The target was a translation elongation factor from Microbacteriaceae.

Target sequence: MLALTPASVRSSFVNVSTRERNALVVPTDLAANDWDRLDYFGWRDPKAPLLGFVVAEIDGTPVGLQLRQAEQPTRSRPQCSWCADVTLPNDVVFFSARRAGKAGRAGNTVGTLLCANFECSRNVRRLDPPAYLGHDAAAARDRRIEALRTRLDSFFRDVRDGA

Starting binder sequence: DFDRYLDRNFERLAQRIHKELLANLIDEKDYKAKKGPDGSITFTSKDGKTLTLSRDDVRNLARIYLQ

Predicted structure:
């Protein structure tokens, strides 16, 4: 995705009040990120660790979502709904997002199972061992990246528009 | 195939999702669960607040809770 600025991050959020937007703590080292390898950018509030934030490009425009993690852990590691890949060792947790607009003000939310530290872009880019002759590991990786982008795009649109 | 599986198991799956995952988010004992036409599930609390799970999340949770 294209590199984000603090101003573009803050203005991108669609499911927050004016107070929440102004209180949002944007990470300070945005320029240090490897933006070309990110399909979305995620972080947690430094003082409220159950609050998460994700920003993705939807039709070429940054769209930000505030997320709230469920406190209840699952008994077993669920599969991440976005990267959907494999038995990776990273934690997966339940996040909910308030819908944008009137629906969110009425208390309506969308939930999903998501990598706890927003590892999805790294997970789908892991190099797989060759399975057999004729299987292209780079093509398989590119399919995982495309699938990730399709699934996260669907979630962002559901929160923003699906009311 | 999944749509038929969901139709047969809907009540059991919805109860497991609430008990195991949503009890702290929706602190209501008597909420309603409705299946959407796209295979989503919407949970509605007594005060009218909703939480929606996509078809993909429903399939994921069915695999975990119903085997």
């Amino acid at each position: 995705m294209l590199a984000l600025t603090p101003a573009s991050v803050r203005s991108s959020f669609v499911n927050v009040s004016t107070r929440e937007r102004n209180a949002l703590v944007v990470p300070t080292d945005l320029a240090a990120n490897d933006w070309d390898r990110l399909d979305y950018f995620g972080w947690r509030d430094p003082k409220a660790p159950l609050l998460g934030f994700v920003v993705a490009e939807i039709d070429g425009t940054p769209v930000g979502l505030q997320l709230r993690q469920a406190e209840q852990p699952t008994r077993s590691r669920p599969q991440c709904s976005w990267c959907a890949d494999v038995t990776l060792p990273n934690d997966v947790v339940f996040f909910s997002a308030r819908r944008a607009g009137k629906a969110g003000r009425a208390g309506n939310t969308v939930g999903t199972l998501l990598c706890a530290n927003f590892e999805c872009s790294r997970n789908v880019r892991r190099l797989d061992p060759p399975a057999y002759l004729g299987h292209d590991a780079a093509a398989a990786r590119d399919r995982r990246i495309e699938a990730l982008r399709t699934r996260l795009d669907s979630f962002f649109r559901d929160v923003r528009d699906g009311a | 195939d999944f749509d038929r599986y969901l139709d047969r198991n809907f009540e059991r799956l919805a109860q497991r999702i609430h008990k195991e995952l949503l009890a702290n988010l929706i602190d209501e004992k008597d909420y309603k669960a409705k299946k959407g036409p796209d295979g989503s599930i919407t949970f509605t609390s007594k005060d009218g607040k909703t939480l929606t799970l996509s078809r993909d999340d429903v399939r994921n949770l069915a695999r975990i809770y119903l085997q």

All structures and outcomes here were computed, and none was confirmed by experiment.

## Variant 1: L22V

The prediction placed L22V level with the parent sequence, so it was not kept. L22, in the binder's first helix, had rested against target F94, and the shorter valine lost that contact. Binder L51 and R63 picked up contacts elsewhere, which may have compensated.

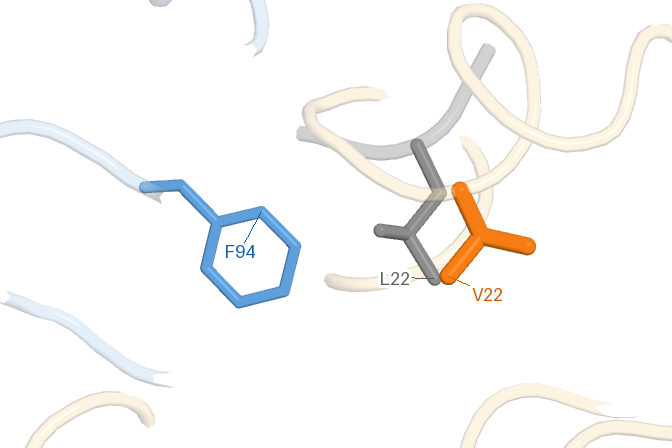
L22V beside target F94, with the old side chain in gray, the new one in orange and the target in blue. Each close-up shows one of several predicted models, with close polar atoms joined by dashes; only those that persist from model to model count as bonds in the text.

## Variant 2: T50W, N60Y, R63Y, I64T

With T50W, N60Y, R63Y and I64T, predicted association deteriorated sharply, and the set was dropped. T50, on the binder's third strand, had hydrogen bonded to target N108 and T109, while N60 and I64 in its second helix met target Q79 and P78. The variant could not be placed reliably on the target, so crowding by the new aromatic rings was only a guess.

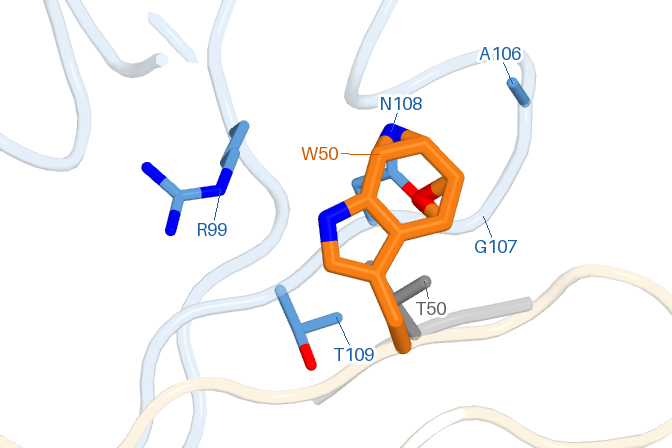
T50W with target G107, N108 and T109.

## Variant 3: L21V, K49R, D57Q, L61Q

The variant combining L21V, K49R, D57Q and L61Q was predicted to lose much of its affinity and was discarded. Binder position 21 moved from target F94 to L113, and position 57 left target T112 and L113 for Q79. Binder positions 49 and 61 lost their packing against target G107 and L113, respectively. The interface appeared to have shifted, with no single substitution clearly responsible.

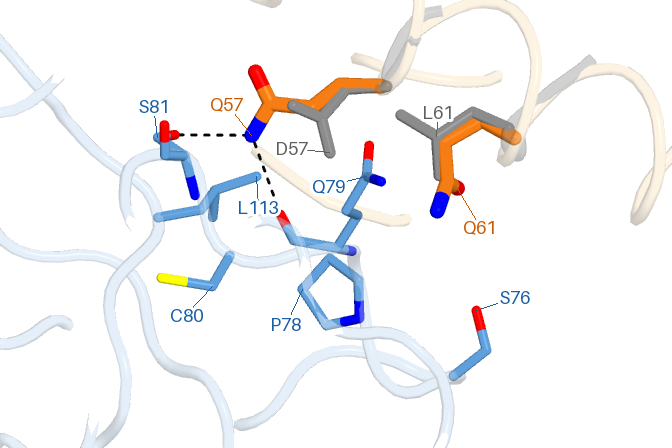
D57Q and L61Q near target P78, Q79, S81 and L113, with the old binder overlaid on the new pose.

## Variant 4: L25Y

Put simply, L25Y left the modelled binder sticking just as before, and leucine stayed. In the first helix, L25 had touched target A70 and F94. Tyrosine gave up F94 but hydrogen bonded to the A70 backbone, plausibly an even trade.

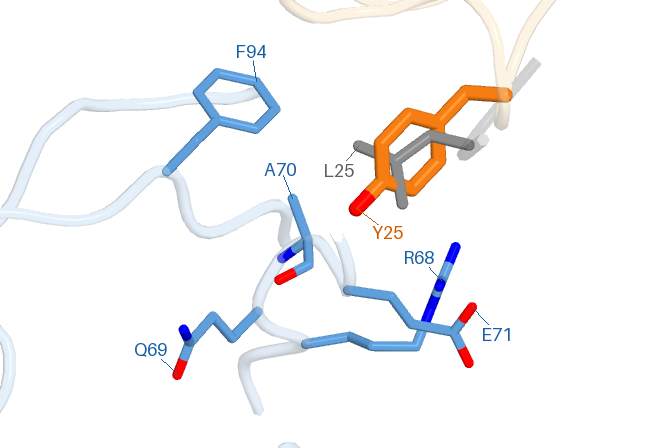
L25Y with target A70 and F94.

## Variant 5: E20K

For E20K, the computed verdict was unchanged binding, and it was not adopted. This first-helix position only grazed the target loop around Q72 with either side chain, which probably explained why reversing the charge mattered so little.

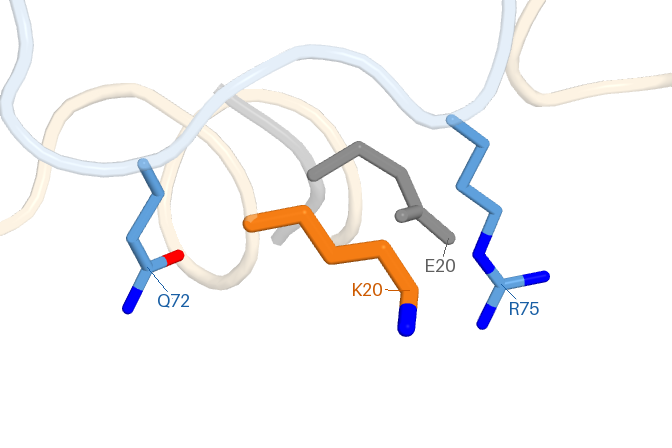
E20K near target Q72 and R75.

## Variant 6: D57Q

Modelling placed D57Q below the parent sequence, so aspartate stayed. From the second helix, D57 had hydrogen bonded to target S81, T112 and the L113 backbone. Glutamine kept T112 and reached the G111 backbone but lost the other partners. A short carboxylate seemed better suited to this cluster of hydroxyl and backbone donors.

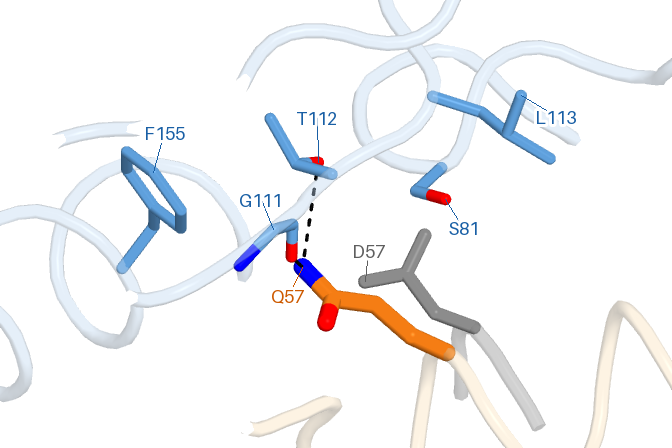
D57Q among target S81, G111, T112 and L113.

## Variant 7: L22A, N24E

With L22A and N24E, predicted association improved, and both first-helix substitutions entered the parent sequence. N24 had hardly reached the target, whereas E24 lay against target A70 and E71 and hydrogen bonded to the backbone of E71 and Q72, despite the nearby negative charge of E71.

Binder positions 22 and 25 lost their packing against target F94, while binder L51 gained target T109 and V110. The reach of glutamate was a plausible explanation, but neither substitution was tested alone.

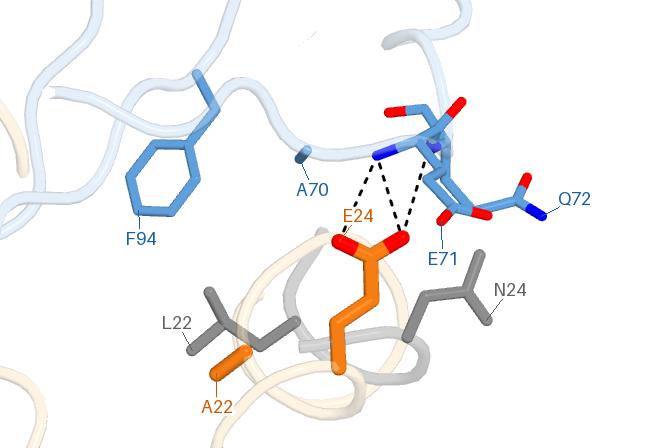
N24E and L22A with target A70, E71, Q72 and F94.

## Variant 8: I64V

The I64V variant was predicted to gain affinity and became the parent sequence. In the second helix, isoleucine had leaned on target P78, and valine touched both P78 and S76. The smaller side chain may have let the helix settle closer to this loop.

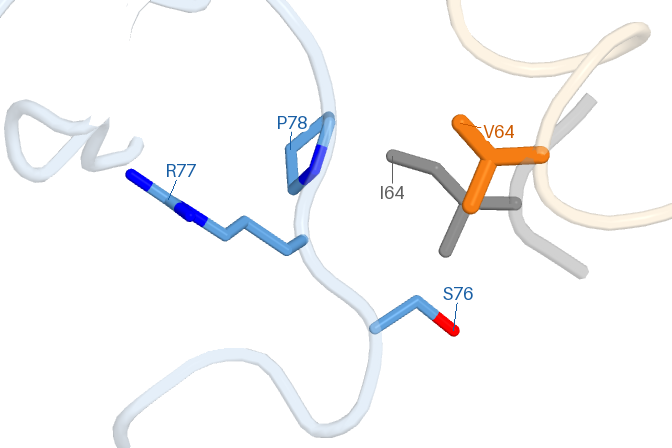
I64V against target S76 and P78.

## Variant 9: D1S, Y5L, E28P, T52Y

In short, D1S, Y5L, E28P and T52Y made the modelled binder stick more tightly, and all were carried forward. On the third strand, Y52 preserved the backbone pairing with target T109 and G111 and added packing against V110. The other three positions had no lasting target contact before or after. Covering the hydrophobic valine may have helped, although effects on the binder's own fold could not be excluded.

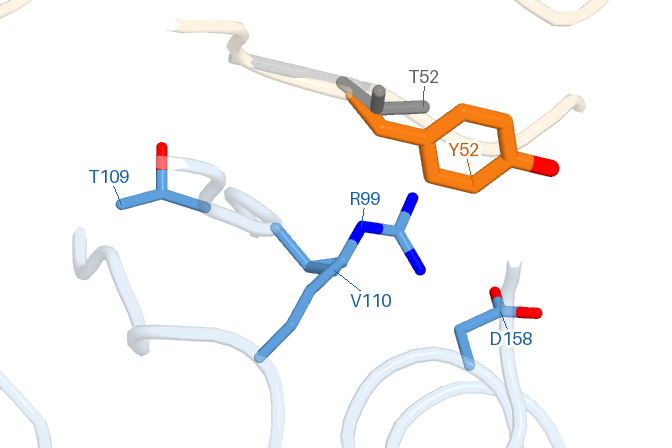
T52Y with target R99, T109, V110 and D158.

## Variant 10: Y52R

The prediction put Y52R level with the parent sequence, which kept its tyrosine. Arginine maintained the backbone pairing and exchanged packing against target V110 for contact with A163 and a salt bridge to D158. It also approached the positive target R99, so gains and costs may have cancelled.

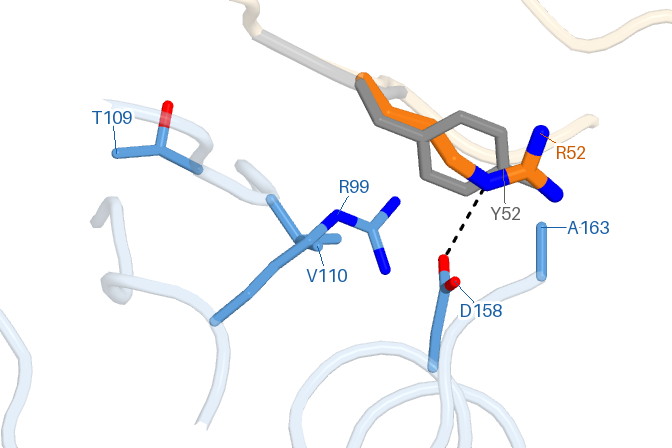
Y52R with target R99, V110, D158 and A163.

## Variant 11: R16H, E20Y

With R16H and E20Y, computed association deteriorated, and both were dropped. In the first helix, R16 and E20 had merely brushed target S76 and R75. Afterwards, H16 had no stable partner, Y20 grazed target Q72, and binder R63 gained a hydrogen bond to target Q79. These contacts did not explain the loss.

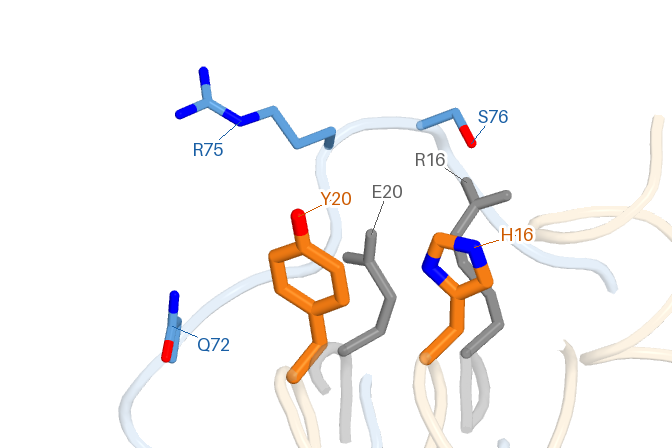
E20Y and R16H near target Q72, R75 and S76.

## Variant 12: E24I, N60T

The variant with E24I and N60T was predicted to lose affinity and was set aside. Isoleucine still touched target A70 and E71, but its side chain could not hydrogen bond to the E71 and Q72 backbone. In the second helix, threonine kept the bond to target S81 and added packing against L113, but lost the bond to the Q79 backbone. Either loss of hydrogen bonding could have contributed, as could binder L51 leaving target V110.

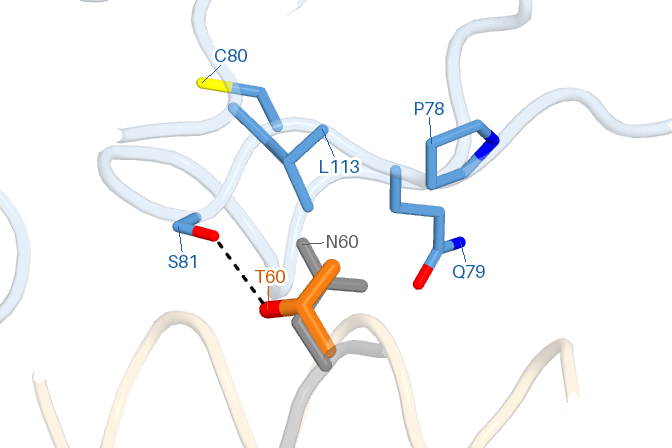
N60T with target Q79, S81 and L113.

## Variant 13: L25E

For L25E, the computed call was weakened binding, so leucine remained. By now L25 only skimmed target F94, S96 and T109. Glutamate gained a hydrogen bond to S96, but partly burying a charge near F94 may have cost more. Like charges also drew close elsewhere, binder E24 to target E71 and binder R16 to target R75.

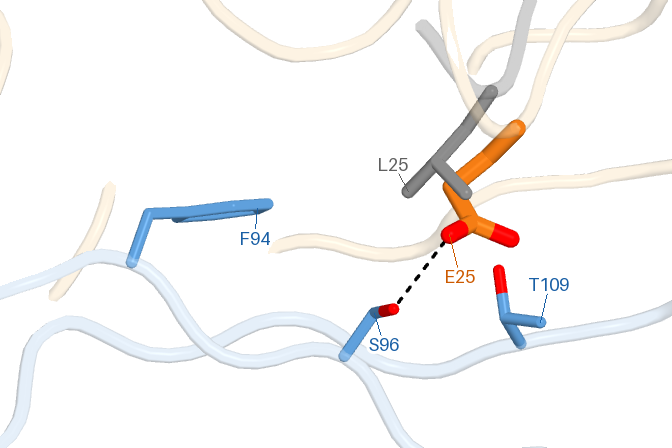
L25E with target F94, S96 and T109.

## Variant 14: Y65M

Modelling placed Y65M alongside the parent sequence, and it was not retained. Both side chains, near the end of the second helix, made only glancing contact with target S76. New hydrogen bonds from binder E20 to target R75 and S76 brought no evident benefit.

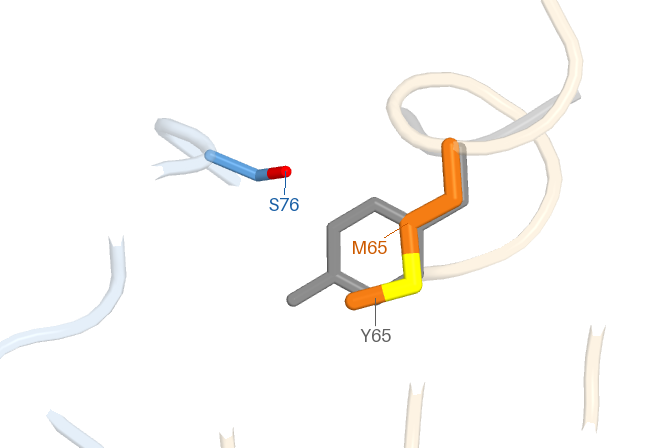
Y65M beside target S76.

## Variant 15: E24G, T42V, L51V, Y52T

With E24G, T42V, L51V and Y52T, predicted association fell steeply, and the set was rejected. Glycine lost the hold on target A70, E71 and Q72. On the third strand, V51 kept target F94 but lost T109 and V110, while T52 kept its backbone pairing but also lost V110. Position 42, on the second strand, stayed out of the interface.

Binder D57 and N60 also lost hydrogen bonds to target L113 and S81, respectively. Shrinking several interface side chains together probably loosened the whole fit.

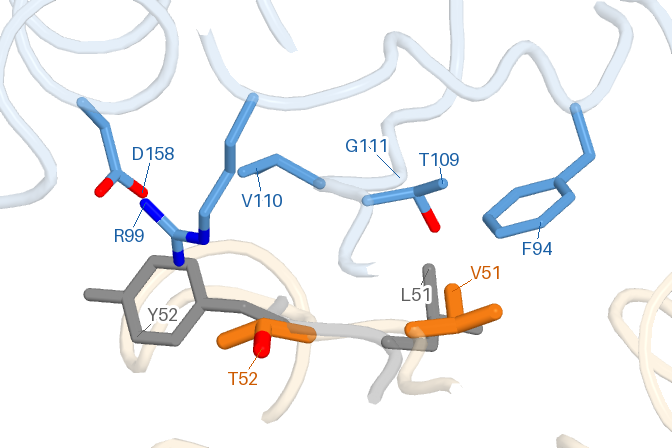
Y52T and L51V with target F94, T109, V110 and G111.

## Variant 16: K49H

The K49H variant was expected to keep the affinity of the parent sequence and was not adopted. Both side chains sat against target G107 from the third strand, suggesting that this contact did not require lysine.

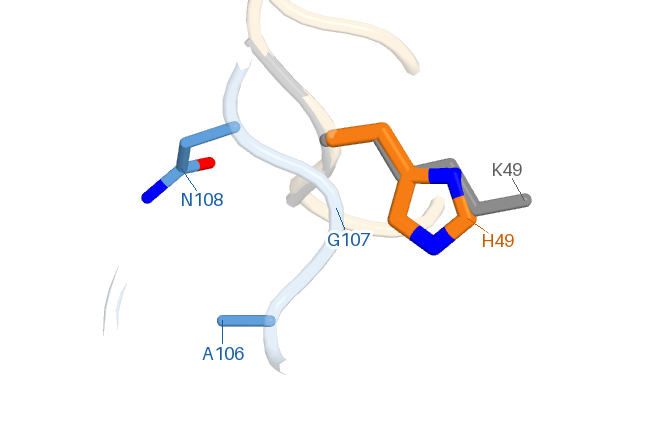
K49H with target A106, G107 and N108.

## The resulting design

The best design was variant 9, which carried D1S, Y5L, L22A, N24E, E28P, T52Y and I64V. It was predicted to bind far better than the start, with a confidently modelled interface.

Final binder sequence: SFDRLLDRNFERLAQRIHKELAAELIDPKDYKAKKGPDGSITFTSKDGKTLYLSRDDVRNLARVYLQ

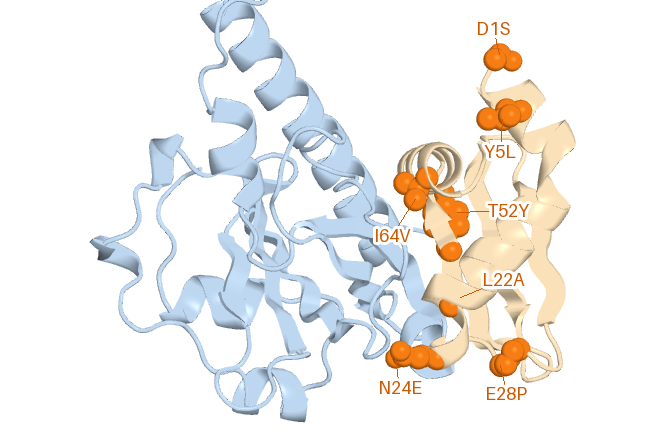
The final complex, with the target in pale blue, the binder in pale orange and the side chains that differ from the start as orange spheres.

The predictions favored a binder strand whose backbone, at positions 50 and 52, paired with target G107, T109 and G111. Around it, binder leucines 21, 51 and 53 covered target F94, and binder L61 covered target L113. Position 52 did equally well with tyrosine against target V110 or arginine reaching D158, while position 64 preferred valine to isoleucine beside target P78.

The favored polar residues could hydrogen bond to the target's backbone: binder E24 at target E71 and Q72, binder N60 at target Q79, and binder D57 at target L113. Of these, only D57 was tested alone.

Binder positions 20, 22, 25, 49 and 65 each tolerated a single substitution. The predictions argued against glutamate at 25 and glutamine at 57 and, from combined substitutions only, against placing aromatics together at 50, 60 and 63 or trimming 24, 51 and 52 at once.